Designing a minibinder against a bacterial flavodoxin-like domain

A surface that mixes exposed hydrophobic side chains with positive charges poses a double problem: a binder must cover the greasy part while accommodating the charged groups beside it. The target here, a bacterial flavodoxin-like domain-containing protein, offered such a site, an aromatic-rich helix flanked by arginines and lysines. All structures and binding outcomes below were computed, and none was measured.

Target sequence: MTSLVVYYSLTGKTRLAAQAIAETLNAPLVEIQETRPIPVPFVYISGGFAAFTNRGRNICPMEVDIKQYDRIFVGSPIWASRPAPAVNSFIYQTDFDGPDIVPFFTMGGDNAEKALANITAKIEKSRGKVAGSFAITSYKMSGEEIIARAKEAIKKFSS

The starting binder had 88 residues, forming three helices and a tail: NYEEVIDELADEIEEVEEATEGMTKEEIYNKGKDLSEEIKEDLEKLLEELEESSEESGDDDDAELAEDLRRFLAFMKDFFDGGLDADQ

In silico complex, binder last:
């Protein structure tokens, strides 16, 4: 089974989780990059509002063919009970027909249920099949702790 | 109506964010704080209109939008109670 890991991260916590997943699965890792990053003080205005309204943000061109993989992991932080808007843009512009899709989140609280339902609906609207999902608590955790939780979370996908 | 208000707010937010280019962290924070207060007021007015429309029409779509807007307003309020990690 071949896997790809695609993710967005603003402050690096989702990046640490995505890196750990990709390393464990020996999978390529691709970062979703915004053409203009959100200024950190604006995260709860610009990012939160865009996430809340299911809007995207302009992202850099991505040279990835997701159809050559059996499984795609799609990682995001949770903003306003939704994926980050850069992840929305990736999903809206991608035809997911073919691979199994596994969305995952890093989160501060314990409210992943709405975010998981929301990203699942978006992936399915883009013809994707969601074959599992998970969330990792990252608030006030060390990088080592985030890495360990990511490795634990993907044990059920180690095939 | 709802979509027009959302589109106007999205444009305003983008405009203010772009204007922060080259500013100090303190200046960006102050711009964000001022914008947050303005957005809150506009969204609270929108919420009142959605609640009135929902009661008059019985339209479940307006009630659902009102609930989502209430949740977003609560999310914004938490922003000013402390700094938060964007990758929560």
């Amino acid at each position: 089974m071949t896997s790809l890991v695609v993710y967005y991260s603003l402050t690096g916590k989702t990046r640490l989780a995505a890196q750990a997943i990709a390393e464990t699965l020996n999978a390529p890792l691709v970062e979703i990059q915004e053409t203009r990053p959100i200024p950190v003080p604006f995260v709860y205005i610009s990012g939160g509002f865009a996430a809340f309204t299911n809007r995207g943000r302009n992202i850099c061109p991505m040279e990835v063919d997701i159809k050559q993989y059996d499984r795609i992991f799609v990682g995001s932080p949770i903003w306003a009970s939704r994926p980050a808007p850069a992840v929305n843009s990736f999903i809206y512009q991608t035809d997911f027909d073919g691979p199994d899709i596994v969305p995952f989140f890093t989160m501060g609280g314990d409210n992943a249920e709405k975010a998981l339902a929301n990203i699942t609906a978006k992936i399915e609207k883009s013809r994707g099949k969601v074959a599992g999902s998970f969330a990792i608590t990252s608030y006030k955790m060390s990088g080592e702790e985030i890495i360990a939780r990511a490795k634990e979370a993907i044990k059920k996908f180690s095939s | 109506n709802y979509e027009e208000v959302i589109d106007e707010l999205a444009d305003e937010i983008e405009e203010v964010e772009e204007a922060t280019e080259g500013m100090t962290k303190e200046e960006i924070y102050n711009k964000g704080k001022d914008l947050s207060e303005e957005i809150k007021e506009d969204l609270e007015k929108l919420l009142e209109e959605l609640e009135e429309s929902s009661e008059e029409s019985g339209d479940d779509d307006d009630a659902e939008l009102a609930e989502d807007l209430r949740r977003f307003l609560a999310f914004m309020k938490d922003f000013f109670d402390g700094g938060l990690d964007a990758d929560q």

Each mutant carried one substitution and was compared with the working design, the best obtained up to that point.

E17R changed a glutamate in the binder's first helix that packed against target Pro39 and Phe42, hydrogen-bonded to Ser46 and formed a salt bridge with Arg57. The mutant was predicted to be a weaker binder. Arg17 kept the Phe42 contact but lost the others and put a positive charge near Arg57, probably turning attraction into repulsion.

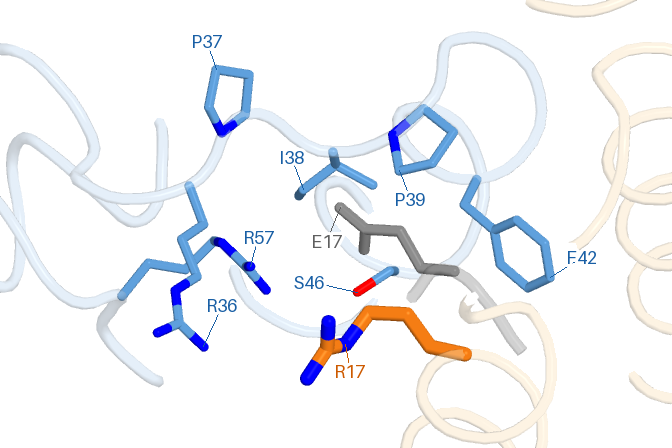
E17R near target Pro39, Phe42, Ser46 and Arg57, with the old side chain gray, the new one orange and target residues blue. These views use one predicted model apiece and draw its polar contacts as dashes; the text follows the consensus of the predictions, so the two can differ.

L69Q replaced a third-helix leucine that lay against target Phe52. The predicted consequence for complex formation was a large loss. No reliable binding arrangement emerged, so new contacts could not be assigned. A polar amide was presumably a poor replacement for leucine against an aromatic ring.

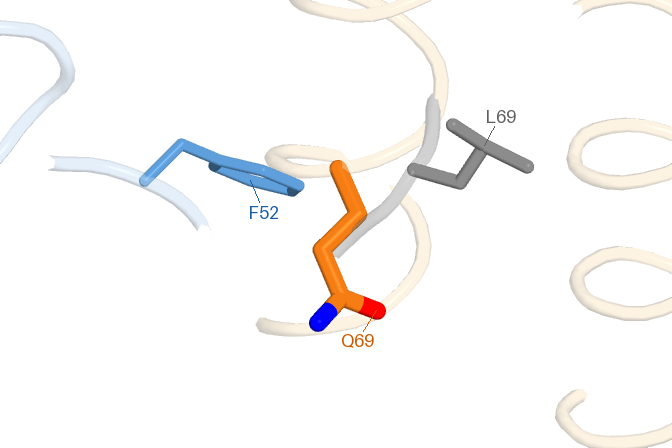
L69Q beside target Phe52.

L9E altered a first-helix leucine that rested on target Phe49. With this substitution, computed binding came out far weaker, and the complex again could not be modelled with confidence. Burying a carboxylate costs it its hydration, and a phenyl ring would likely have offered little in return.

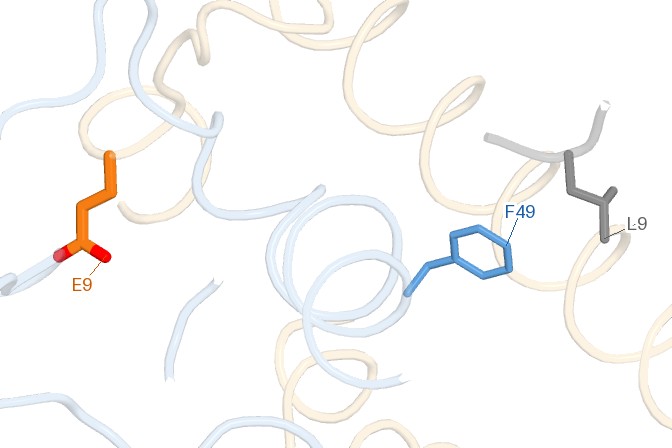
L9E beside target Phe49, with the mutant laid onto the earlier design's pose.

G32M added a side chain in the second helix, where glycine had only grazed target Phe42 and Ile45. Its predicted effect on binding was neutral. Met32 packed against both residues and Pro41, so there was room for it, but the extra contact brought no evident benefit.

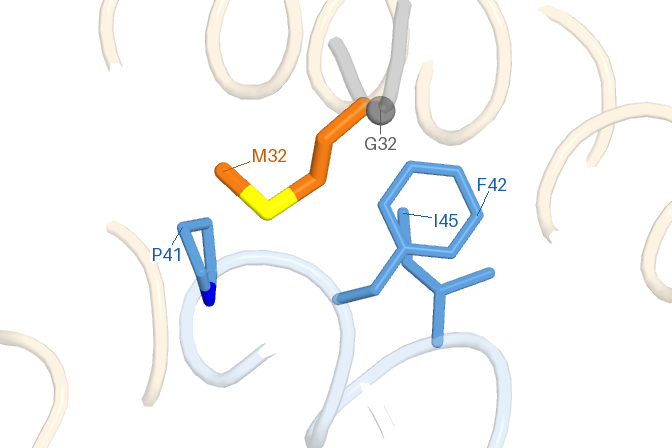
G32M with target Pro41, Phe42 and Ile45.

K31M changed the neighboring lysine, which touched target Phe42. Modelling suggested that the binder retained its affinity. Methionine kept that contact, although binder Ala10 lost its contact with target Arg55, and the tail lost some with Tyr44. The lysine's charge appeared dispensable.

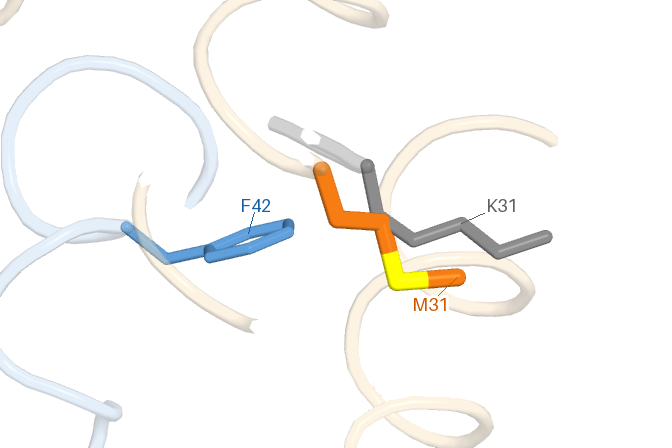
K31M beside target Phe42.

K31Y put an aromatic ring in place of the same lysine against target Phe42. This mutant was expected to be less able to bind. Tyr31 still touched Phe42, but the interface shifted: binder Asp11 and Glu14 gained salt bridges to target Arg55, while Ile13, Ile28 and Phe75 lost contact with target Ser46, Pro41 and Tyr44, respectively. Position 31 may have suited flexible chains such as lysine and methionine better than a bulky ring.

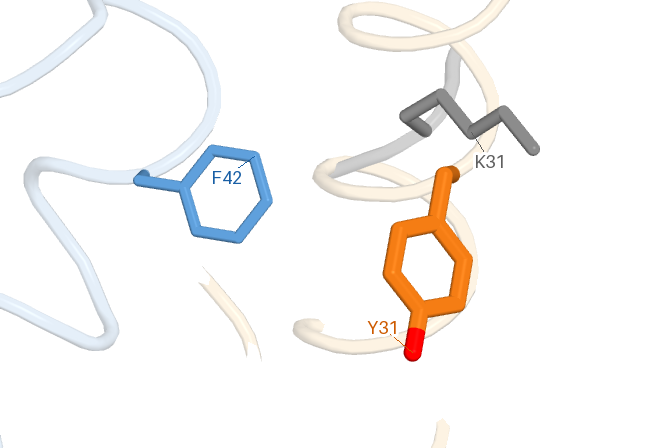
K31Y beside target Phe42.

R71D reversed the charge of a third-helix arginine that lay against the likewise positive target Lys114. Set against the working design, the mutant was a stronger predicted binder, and it was carried forward. Asp71 touched Ser81 and formed a salt bridge with Lys114, as binder Glu67 now did too. Binder Ala10 also traded target Arg55 for Phe49, and Phe72 reached target Ala80. Relief of charge repulsion was a likely source of the gain.

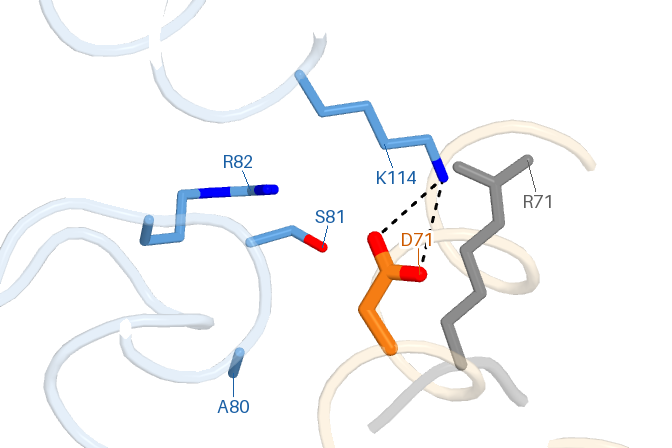
R71D with target Ala80, Ser81, Arg82 and Lys114.

D68G removed a third-helix side chain that packed on target Phe52 and formed a salt bridge with Arg82. The predicted consequence was a gain in binding, and R71D/D68G became the working design. Gly68 made little contact with either residue, while binder Leu65 settled onto Phe52 and a few contacts elsewhere lapsed. The contacts did not fully explain the result, but taking a carboxylate away from the ring and letting leucine cover it may have outweighed the lost ion pair.

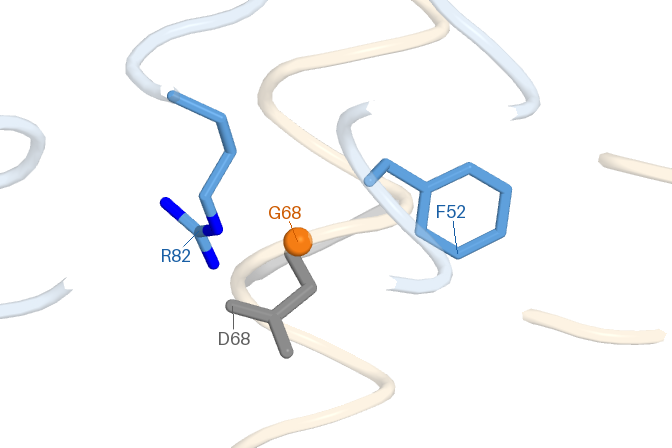
D68G with target Phe52 and Arg82.

A10E replaced a first-helix alanine that touched target Phe49. Computed binding came out about equal to that of the working design. Glu10 kept the contact and added a salt bridge to Arg55. Exposed ion pairs compete with water, which may be why this one yielded no net benefit.

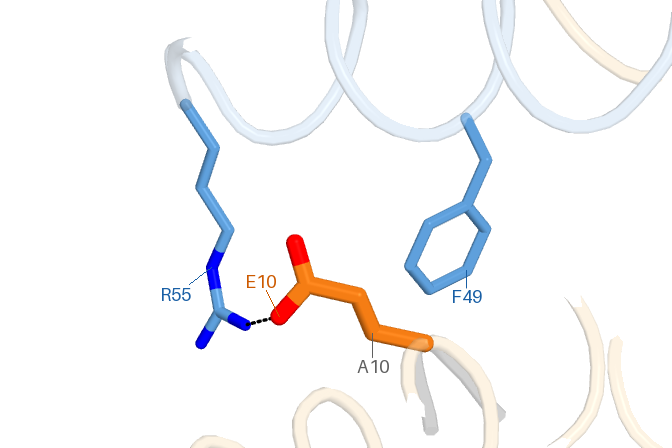
A10E with target Phe49 and Arg55.

E4Q neutralized a first-helix glutamate that had no stable contact with the target. The predicted effect was neutral. Gln4 also stayed clear of the target, consistent with a position outside the interface, and only small contact gains appeared in the distant tail.

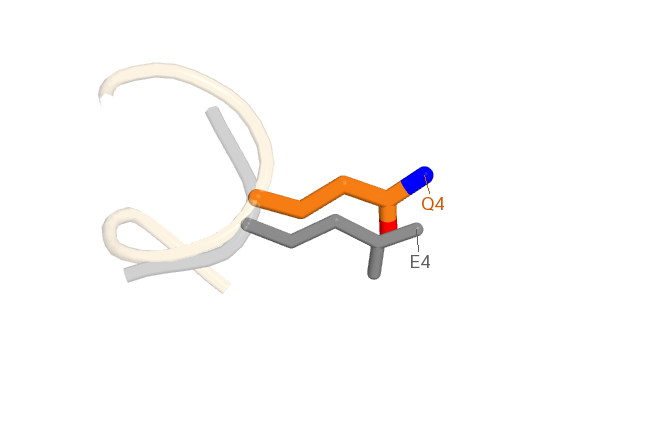
E4Q, with no target residue near enough to be drawn.

F79S removed a third-helix ring that packed against target Pro41 and Tyr44. Modelling suggested that affinity was preserved. Ser79 touched only Tyr44, while in the tail Asp85 gained a salt bridge to target Lys13 and Ala86 a backbone hydrogen bond to Tyr44. Either the ring had contributed little or the tail compensated for it.

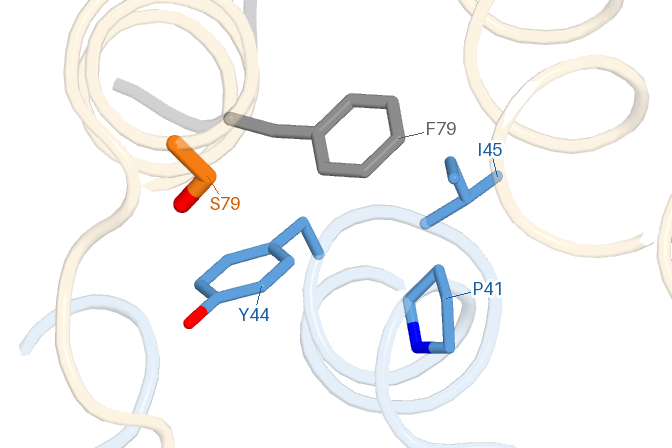
F79S with target Pro41, Tyr44 and Ile45.

D71S replaced the aspartate that touched target Ser81 and paired with Lys114. The mutant was expected to bind about as well as the working design. Ser71 touched Ala80 and hydrogen-bonded to Ser81, but neither it nor binder Glu67 paired with Lys114. Since serine served as well as aspartate, the earlier gain probably owed more to removing arginine than to creating salt bridges.

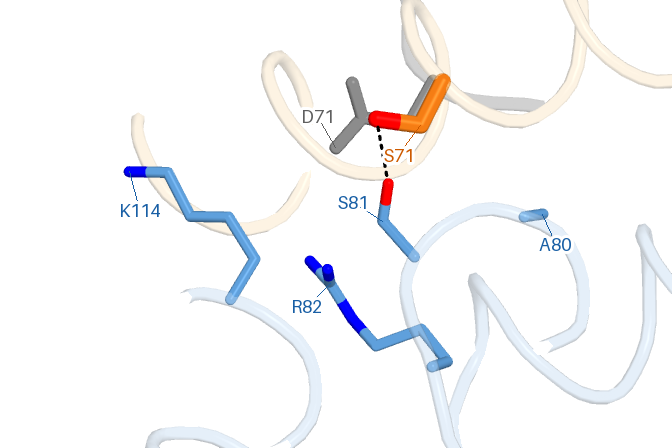
D71S with target Ala80, Ser81, Arg82 and Lys114.

F75L changed a third-helix phenylalanine nestled among target Val43, Tyr44, Gly48, Trp79 and Ala80. The mutant was predicted to be a weaker binder. Leu75 only brushed Tyr44 and Ala80, and new contacts elsewhere did not make up the difference. Leucine was hydrophobic but apparently lacked the reach and flat shape to fill this pocket.

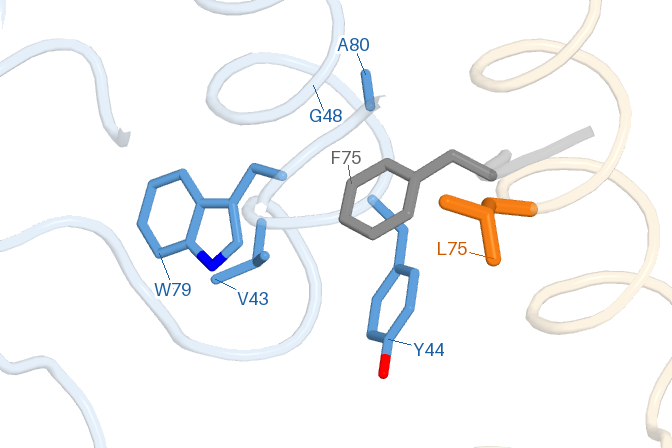
F75L with target Val43, Tyr44, Gly48, Trp79 and Ala80.

V16L enlarged a first-helix valine that packed against target Phe42. The computed consequence was a loss of affinity. Despite its greater size, Leu16 scarcely met the ring, suggesting that valine's compact, branched shape fitted better.

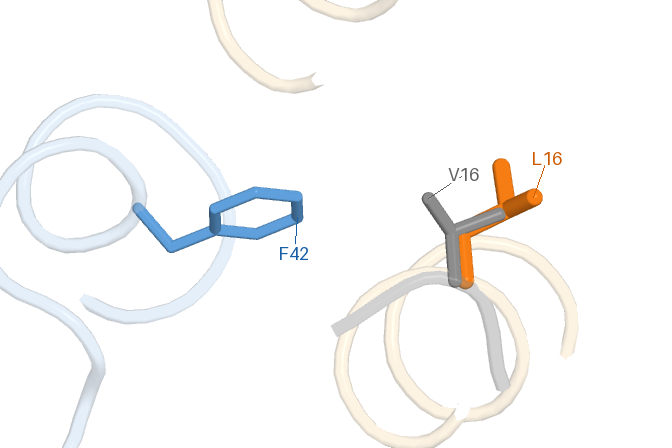
V16L beside target Phe42.

A86R replaced a tail alanine that touched target Tyr44. Predicted binding came out about the same. Arg86 made no lasting contact with the target, so the alanine's contact had probably mattered little.

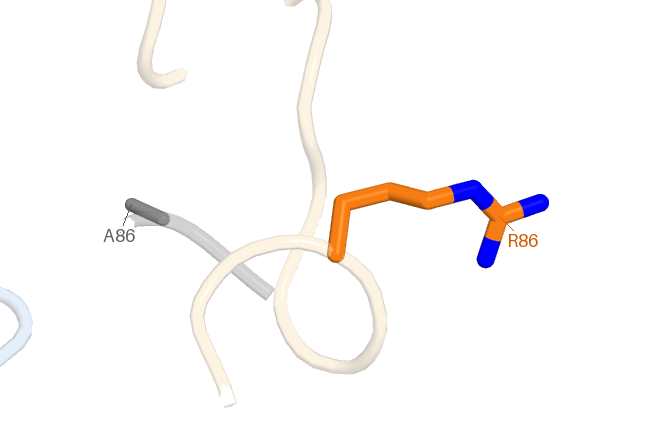
A86R, with the old binder laid onto the new pose and no target residue near enough to be drawn.

The best design overall was R71D/D68G, which had a confidently modelled interface and was predicted to bind far better than the starting binder. Its sequence was: NYEEVIDELADEIEEVEEATEGMTKEEIYNKGKDLSEEIKEDLEKLLEELEESSEESGDDDDAELAEGLRDFLAFMKDFFDGGLDADQ

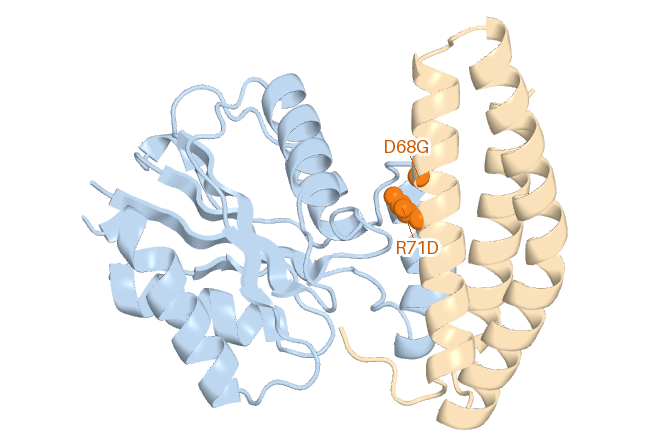
The final complex, with the target pale blue, the binder pale orange and the substituted positions shown as orange spheres.

The predictions favored a binder that covered the target's aromatic helix with well-fitted hydrophobic side chains: Leu9 on target Phe49, Leu69 on Phe52, Val16 on Phe42, and Phe75 in the pocket by Tyr44 and Trp79. Binder Ile13 and Phe72 also sat in this core but were not tested. Around it, they favored Glu17 facing target Ser46 and Arg57, a small acidic or polar residue at binder position 71 near Lys114, and glycine over aspartate at 68. Binder positions 4, 10, 32, 79 and 86 tolerated the substitutions tried, without gain.

The changes to avoid, by these predictions, were polar or charged groups in place of the core leucines, arginine facing the target's positive charges, leucine at binder position 16 or 75, and tyrosine at 31. An added contact or salt bridge did not by itself ensure better predicted binding.